# Substitutions in a nanobody against outer membrane porin L

The target is outer membrane porin L from Escherichia coli: MSGELDNNDTYEIGTYWNFKITDKFSYTFEPHYFMRVNDFNSSNGKDHHWEITNTFRYRINEHWLPYFELRWLDRNVEPYHREQNQIRIGTKYFF

The starting nanobody, numbered sequentially rather than by an antibody scheme: QVQLQESGGGLVQAGDSLRLSCAASGRTFRIFAIGWFRQAPGKEREFVAGIESSDGSTHYADFVKGRFTISRDNVKNTVYLQMNSLKPEDTAVYYCAAENFGSGYFRPAEFEYWGQGTQVTVSS

Backbone model:
């Protein structure tokens, strides 16, 4: 687990767990939490943001590695709360 | 981004030991594996040893034959390669590299971030 300070007043804490389901198929669970750094003492404590990313990878062969990401975002910036789901499909190619 | 710095190389005699270090810095939270690779003059870069971040699993090239040991210090964010019983054919530049996608393979093409390398020279 590691924490990194992003620029522009946001602190990020994140980690991941990687699960090798088979020799070719893996899943990563990757939660991240964001909070506004400059508002620690002046915020009502509600300005925060969760991102949870689920990544599924299938290694077809030595060249092709398609992946599928599902990300849930939960943004709480007073007075607003927004949830959002994102899907990303892609591949890596290795020469 | 991720920065990798190797250290610990040098000139030694056959049969000697060396310990190489790889210090990682920057945005390191999504490093899935660290690998050691080596490149001798006129040869392609080849895998030596690797360690996976998730479960600490270690992997070794066949030519290592139990002579090298890879380990990790999570507090210092540093990976070590203990090289024992060194032979002249181990002479090469040794590189530390980070795999940041979860590819599962230990080939040079799978690794995005690379250190500058440290020279190991083993005289007979």
């Amino acid at each position: 687990m590691s924490g990194e300070l992003d620029n522009n007043d946001t602190y990020e804490i994140g980690t991941y767990w990687n699960f090798k389901i088979t020799d070719k198929f893996s899943y990563t669970f990757e939660p991240h939490y964001f909070m506004r750094v400059n508002d620690f003492n002046s915020s009502n404590g509600k300005d925060h943001h969760w991102e949870i990313t689920n990544t599924f990878r299938y290694r077809i062969n030595e060249h092709w590695l398609p992946y599928f990401e599902l990300r849930w975002l939960d943004r709480n910036v007073e007075p607003y709360h927004r949830e959002q789901n994102q899907i990303r499909i892609g591949t890596k190619y290795f020469f | 981004q991720v920065q990798l710095q190797e250290s610990g190389g040098g000139l030694v005699q056959a049969g000697d030991s060396l310990r190489l270090s790889c210090a990682a810095s920057g945005r390191t939270f999504r490093i899935f594996a660290i690998g050691w690779f080596r490149q001798a003059p006129g040869k392609e870069r080849e895998f030596v040893a690797g360690i996976e971040s998730s479960d600490g699993s270690t992997h070794y090239a066949d030519f290592v034959k139990g002579r090298f040991t890879i380990s990790r210090d999570n507090v210092k964010n540093t990976v070590y390669l203990q090289m024992n019983s060194l032979k002249p054919e181990d002479t090469a530049v040794y590189y530390c590299a980070a795999e940041n996608f979860g590819s599962g393979y230990f080939r040079p093409a799978e690794f995005e971030y690379w250190g500058q390398g440290t020279q190991v020279t083993v005289s007979s």

All structures and binding outcomes here are computed predictions, not measurements.

## p.Ser103Thr + p.Tyr105Lys + p.Arg107Ser + p.Glu110Asp

Grafting these four CDR3 substitutions onto the starting design, our first baseline, greatly loosens its predicted grip. In the baseline, Ser103, Tyr105, Arg107 and Glu110 gather around target Arg59 and Glu62, with Tyr105 packing against both and Glu110 forming a salt bridge to Arg59. The mutant cannot be placed reliably, and no single substitution can be blamed.

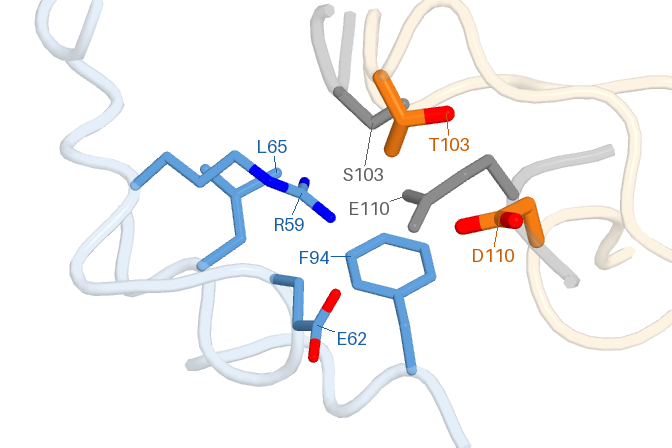
Binder p.Ser103Thr and p.Glu110Asp, with old side chains gray, new ones orange, and target Arg59, Glu62, Leu65 and Phe94 blue. These views use one predicted model apiece and draw its polar contacts as dashes; some don't hold up in repeat predictions, and the text doesn't count them.

## p.Phe32Tyr + p.Ser54Tyr

After p.Phe32Tyr + p.Ser54Tyr, the predicted affinity is lower. Phe32 in CDR1 rests on target Tyr16, Asn18 and Thr28, while Ser54 in CDR2 grazes the same patch. An added hydroxyl and another ring may crowd it, but there is no dependable pose to check.

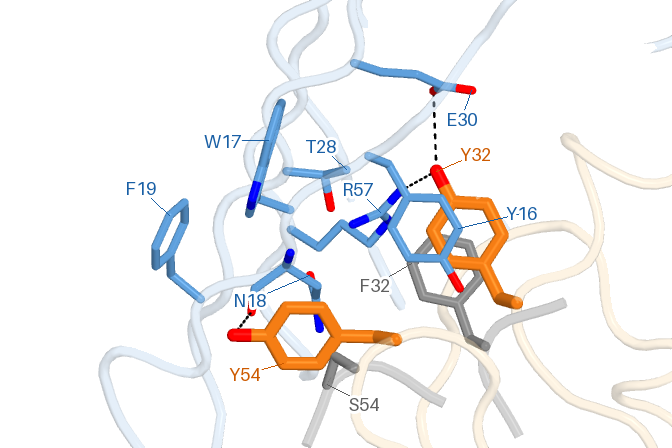
Binder p.Phe32Tyr and p.Ser54Tyr near target Tyr16, Asn18 and Thr28.

## p.Arg27Tyr + p.Glu110Met

The binder is modified through p.Arg27Tyr + p.Glu110Met, and its computed affinity falls. Arg27 in CDR1 pairs with target Glu4 and Glu12, and Glu110 in CDR3 with target Arg59. Neutral replacements cannot form those salt bridges, a plausible cost, although the mutant's placement is uncertain.

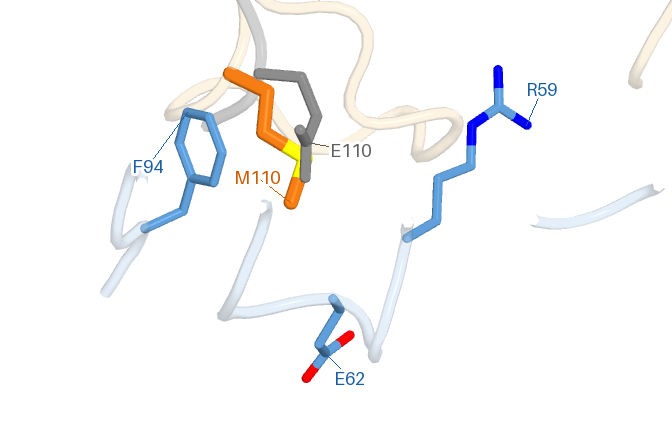
Binder p.Glu110Met with target Arg59, Glu62 and Phe94.

## p.Ile31Thr + p.Arg107Trp

Set p.Ile31Thr + p.Arg107Trp against the baseline, and predicted binding heavily favors the baseline. Binder Ile31 makes a backbone hydrogen bond to target Tyr16, and binder Arg107 bonds to the backbone of target Glu62. A rigid indole may be a poor stand-in for that flexible donor, but the mutant has no settled pose and the effects cannot be separated.

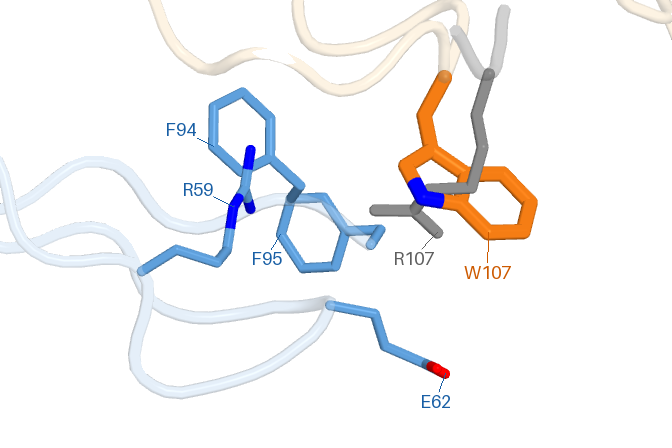
Binder p.Arg107Trp with target Arg59, Glu62, Phe94 and Phe95.

## p.Ile31Glu + p.Ser54Phe + p.Phe101Lys + p.Tyr105Thr

Per the model, this combination severely impairs recognition. Phe101 in CDR3 lies against target Arg57, Leu65, Tyr67 and Lys92, so a lysine would trade aromatic packing for a positive charge between basic neighbors. Binder Tyr105 also loses its ring. Without a trustworthy pose, any of the four substitutions could contribute.

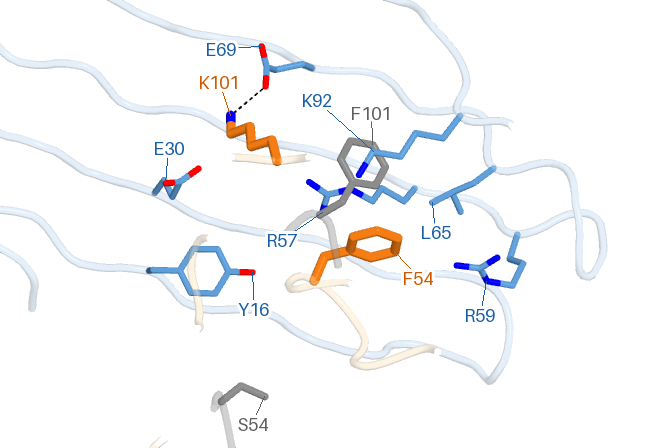
Binder p.Phe101Lys and p.Ser54Phe with target Tyr16, Arg57, Leu65 and Lys92.

## p.Ala109Pro

Note that p.Ala109Pro improves the predicted affinity. Ala109 in CDR3 only brushes target Phe94, whereas proline packs against it. Proline rings sit well on aromatic faces and also restrict the backbone, and either effect could outweigh the lost packing of binder Arg107 on target Glu62. This mutant becomes the baseline.

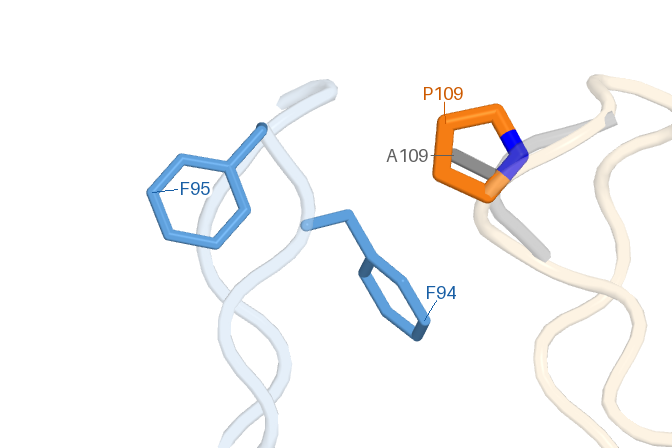
Binder p.Ala109Pro beside target Phe94 and Phe95.

## p.Gly102Glu

Grafting p.Gly102Glu onto the new baseline loosens its modelled grip. Gly102 in CDR3 hardly meets the target, while glutamate packs against target Arg57 and Leu65 and forms a salt bridge with Arg59. Those gains do not explain the result. Binder Phe32 does lose its packing on target Thr28, so making room for a side chain may shift the nanobody.

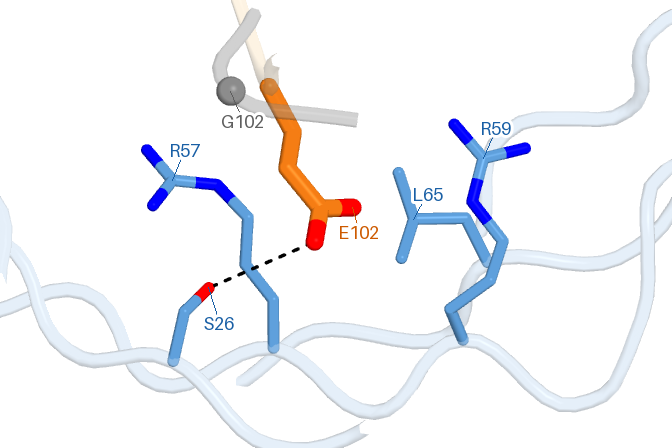
Binder p.Gly102Glu among target Ser26, Arg57, Arg59 and Leu65.

## p.Phe101Leu + p.Ser103Thr

After p.Phe101Leu + p.Ser103Thr, the expected affinity is much lower, and no convincing pose emerges. Leucine keeps binder position 101 hydrophobic but lacks the flat ring that lay against target Arg57, Leu65, Tyr67 and Lys92. Shape may therefore matter here, though this mutant alone cannot exclude an effect of the threonine.

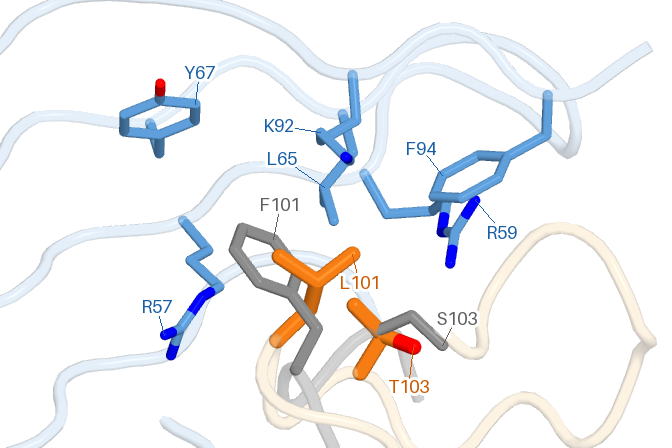
Binder p.Phe101Leu and p.Ser103Thr with target Arg57, Arg59, Leu65, Tyr67 and Lys92.

## p.Arg27Lys

The binder is modified through p.Arg27Lys, and its predicted affinity holds about steady. Arginine's salt bridges to target Glu4 and Glu12 give way to a glancing contact with Glu4. They seem to contribute little in this background, perhaps because water competes for the charges. The baseline keeps Arg27.

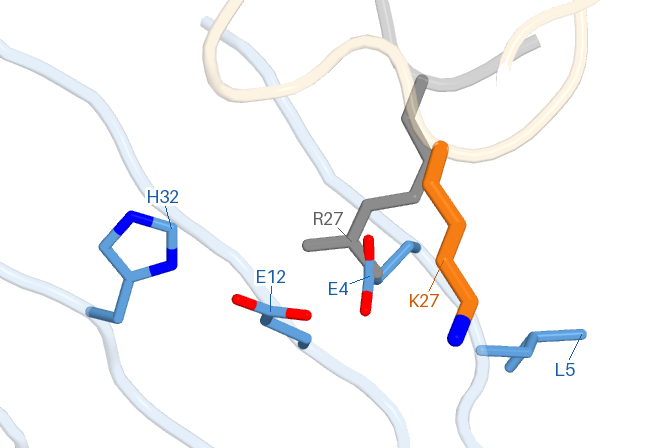
Binder p.Arg27Lys with target Glu4, Leu5, Glu12 and His32.

## p.Ser103Thr

Between p.Ser103Thr and the baseline, predicted binding is roughly a tie. Threonine keeps the backbone hydrogen bond to target Arg59 and adds packing on Leu65, without evident benefit, so it is not carried forward. Its tolerance does point to p.Phe101Leu as the damaging half of the earlier pair.

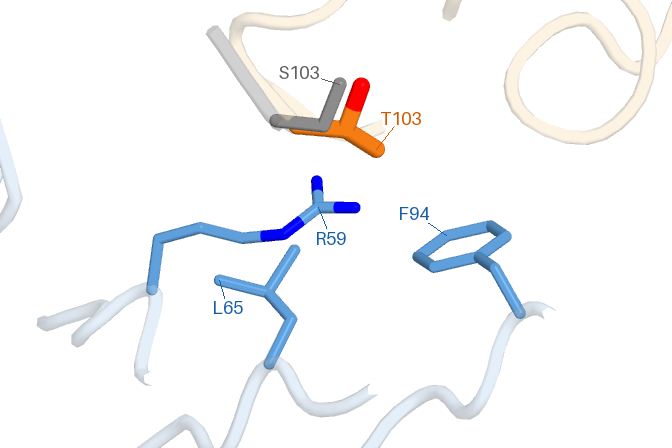
Binder p.Ser103Thr with target Arg59, Leu65 and Phe94.

## p.Ser103Gln

Per the model, p.Ser103Gln sharply impairs recognition. Glutamine could in principle keep the backbone bond to target Arg59, yet the complex is no longer well defined. Since serine and threonine both fit, this CDR3 position probably lacks room for a longer side chain.

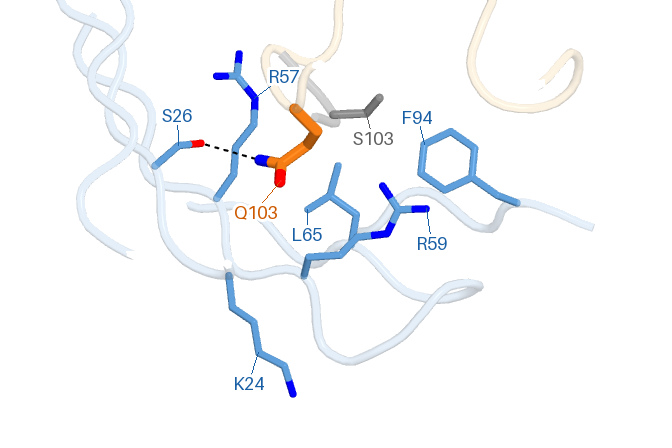
Binder p.Ser103Gln with target Arg57, Arg59, Leu65 and Phe94.

## p.Pro109Phe

Note that p.Pro109Phe greatly weakens the computed affinity. Proline packs against target Phe94, and the phenylalanine mutant finds no reliable pose. With proline ahead of alanine and far ahead of phenylalanine, the position seems to reward compact packing or loop geometry more than hydrophobic bulk.

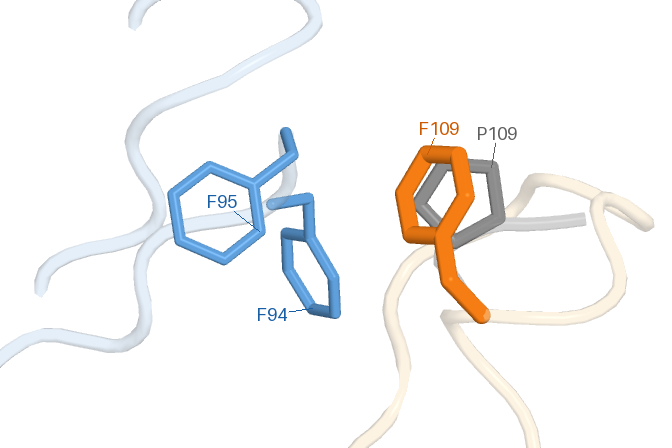
Binder p.Pro109Phe beside target Phe94 and Phe95.

## p.Phe29His + p.Glu52Leu

Grafting p.Phe29His + p.Glu52Leu onto the baseline loosens its predicted grip. Phe29 in CDR1 leans on target His32, and Glu52 in CDR2 forms a salt bridge with target Lys20. Neither the more polar histidine nor the uncharged leucine holds a lasting contact, so either loss could be responsible.

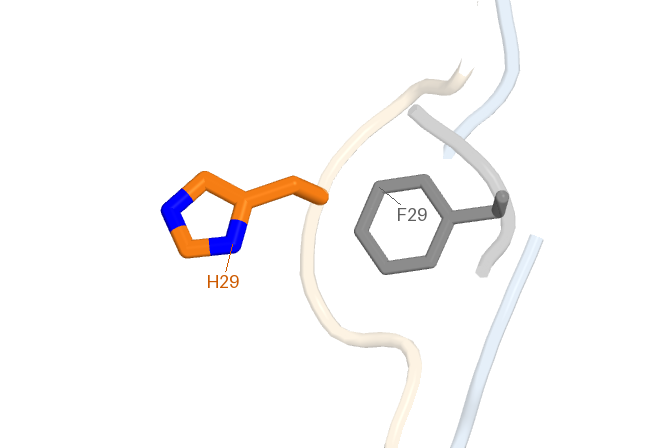
Binder p.Phe29His, with the old binder laid onto the new pose and no target residue near enough to draw.

## p.Phe32Leu

After p.Phe32Leu, the modelled affinity is far lower. The CDR1 ring spans target Tyr16, Asn18 and Thr28, and with leucine the binder has no clear placement. A branched aliphatic side chain probably cannot cover these strand residues as a flat ring does.

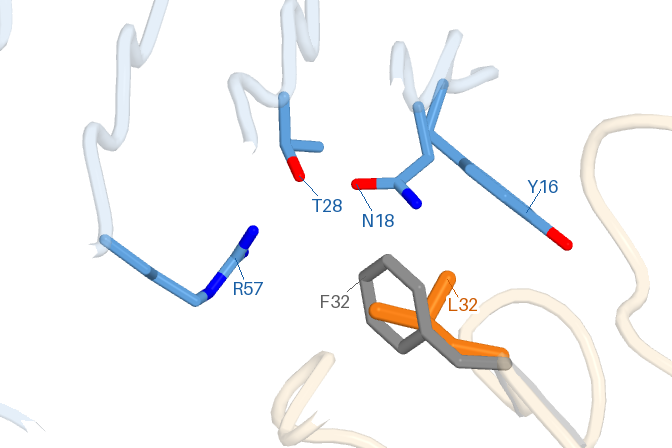
Binder p.Phe32Leu with target Tyr16, Asn18, Thr28 and Arg57.

## p.Ser53Leu + p.His59Glu + p.Ser103Thr + p.Arg107Lys

The binder is modified through these four substitutions, and its predicted affinity rises. In CDR3, Lys107 replaces arginine's bond to the target Glu62 backbone with a salt bridge to that residue, and avoids the close approach to positively charged target Arg59. Binder Thr103 adds packing on target Leu65. In CDR2, Leu53 only skims target Tyr16, as serine did, and position 59 still makes no stable contact. The gain belongs to the set, which enters the baseline whole.

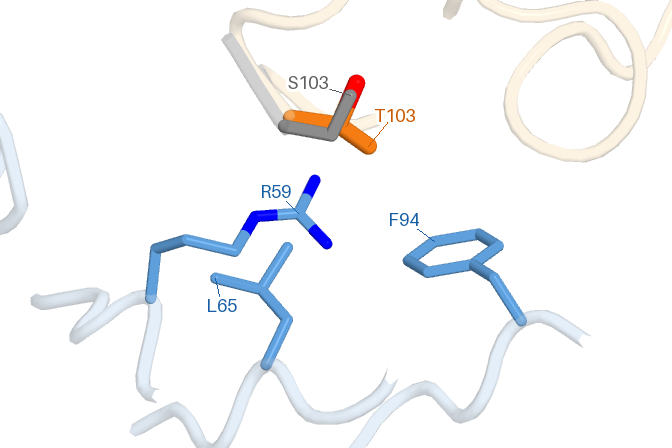
Binder p.Ser103Thr beside target Arg59, Leu65 and Phe94.

## p.Phe32Ser

Set p.Phe32Ser against this baseline, and the baseline has a large advantage in predicted binding. Serine is presumably too small to replace the ring on target Tyr16, Asn18 and Thr28, and the pose becomes uncertain. Together with the leucine result, this argues for phenylalanine here.

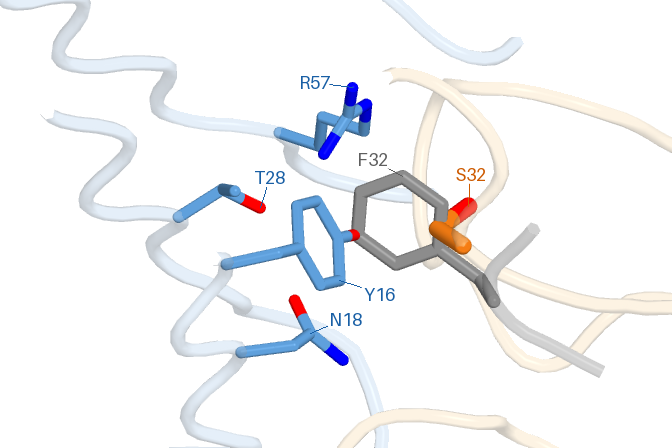
Binder p.Phe32Ser with target Tyr16, Asn18, Thr28 and Arg57.

## p.Arg27Lys + p.Lys107Arg

Per the model, p.Arg27Lys + p.Lys107Arg enhances recognition, and both join the baseline. Binder Lys27 keeps the salt bridge to target Glu12 but gives up arginine's contacts with Glu4. The restored binder Arg107 exchanges its predecessor's salt bridge for hydrogen bonds to the backbones of target Glu62 and Phe95. Because p.Arg27Lys was neutral earlier, Arg107 is the likelier contributor, but the background has changed, so that remains an inference.

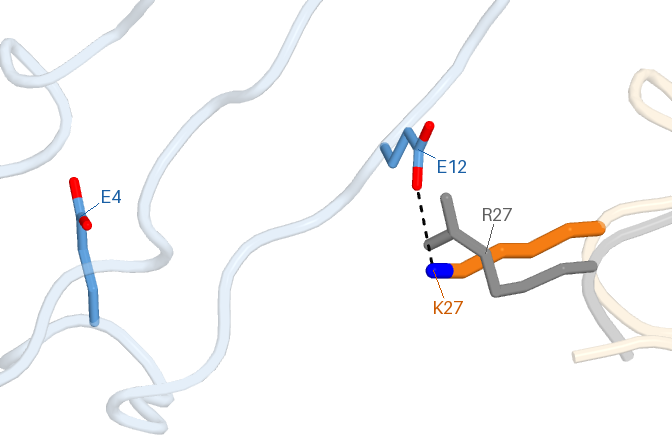
Binder p.Arg27Lys with target Glu4 and Glu12.

## p.Arg107Glu

Note that p.Arg107Glu drastically weakens the predicted affinity. The bonds to the target Glu62 and Phe95 backbones disappear with nothing in their place, and binder Thr103 loses its packing on target Phe94. Glutamate cannot donate hydrogen bonds to backbone carbonyls and may be repelled by Glu62, which would explain why both basic residues fare better.

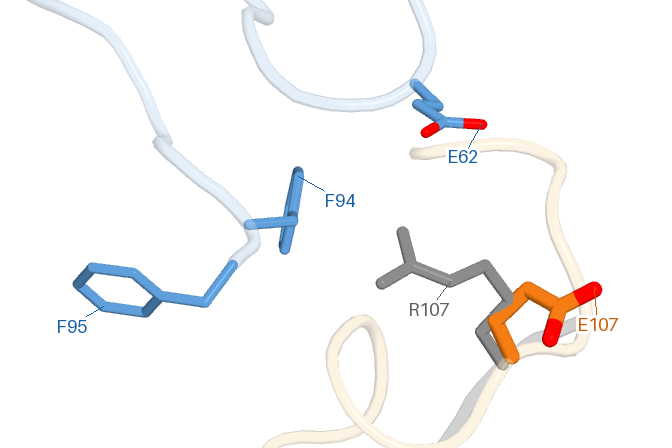
Binder p.Arg107Glu with target Glu62, Phe94 and Phe95.

## p.Leu53Tyr + p.Glu110Asp

Grafting p.Leu53Tyr + p.Glu110Asp onto the baseline greatly loosens its computed grip. Binder Asp110 retains the salt bridge to target Arg59 and the packing on Phe94, while binder Tyr53, like leucine, scarcely reaches target Tyr16. Neighboring binder Ser54 stops packing on Tyr16, but the contacts do not account for so large a drop.

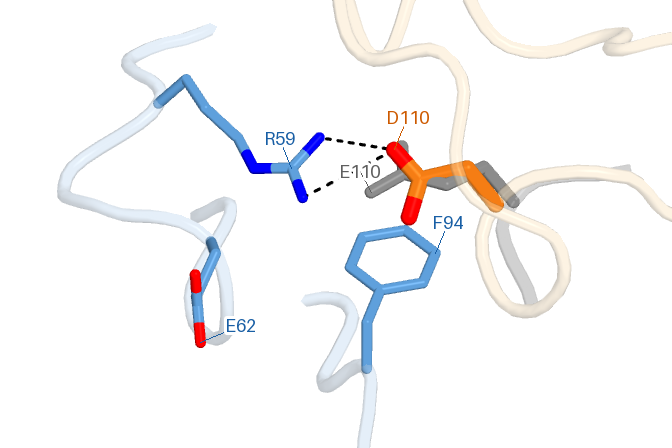
Binder p.Glu110Asp with target Arg59, Glu62 and Phe94.

## The final design: p.Arg27Lys + p.Ser53Leu + p.His59Glu + p.Ser103Thr + p.Ala109Pro

The best design is predicted to bind far better than the start, with moderate confidence in its modelled interface. Its sequence is: QVQLQESGGGLVQAGDSLRLSCAASGKTFRIFAIGWFRQAPGKEREFVAGIELSDGSTEYADFVKGRFTISRDNVKNTVYLQMNSLKPEDTAVYYCAAENFGTGYFRPPEFEYWGQGTQVTVSS

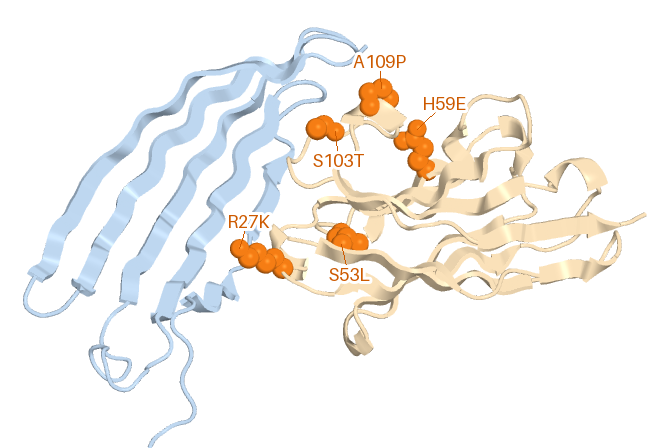
The whole final complex, target pale blue and binder pale orange, with side chains that differ from the start as orange spheres.

## What this target wants from a binder

The predictions favor aromatic rings laid across the target's strands: binder Phe32 on Tyr16, Asn18 and Thr28, and binder Phe101 on Arg57, Leu65, Tyr67 and Lys92. Against the target's loops, they favor a CDR3 with glycine at 102, serine or threonine at 103, proline at 109 against target Phe94, and a basic residue at 107, probably best as arginine reaching the target Glu62 and Phe95 backbones.

Around these, the favored design pairs binder Lys27, Glu52 and Glu110 with target Glu12, Lys20 and Arg59, respectively, and keeps the packing of binder Phe29 and Tyr105. The case for positions 29, 52, 105 and 110 is less direct, since they changed only in combinations.

The predictions argue against removing the ring at binder position 32 or 101, placing glutamate at 102 or 107, and adding length at 103 or bulk at 109. An extra contact, even a salt bridge, does not by itself mean stronger predicted binding.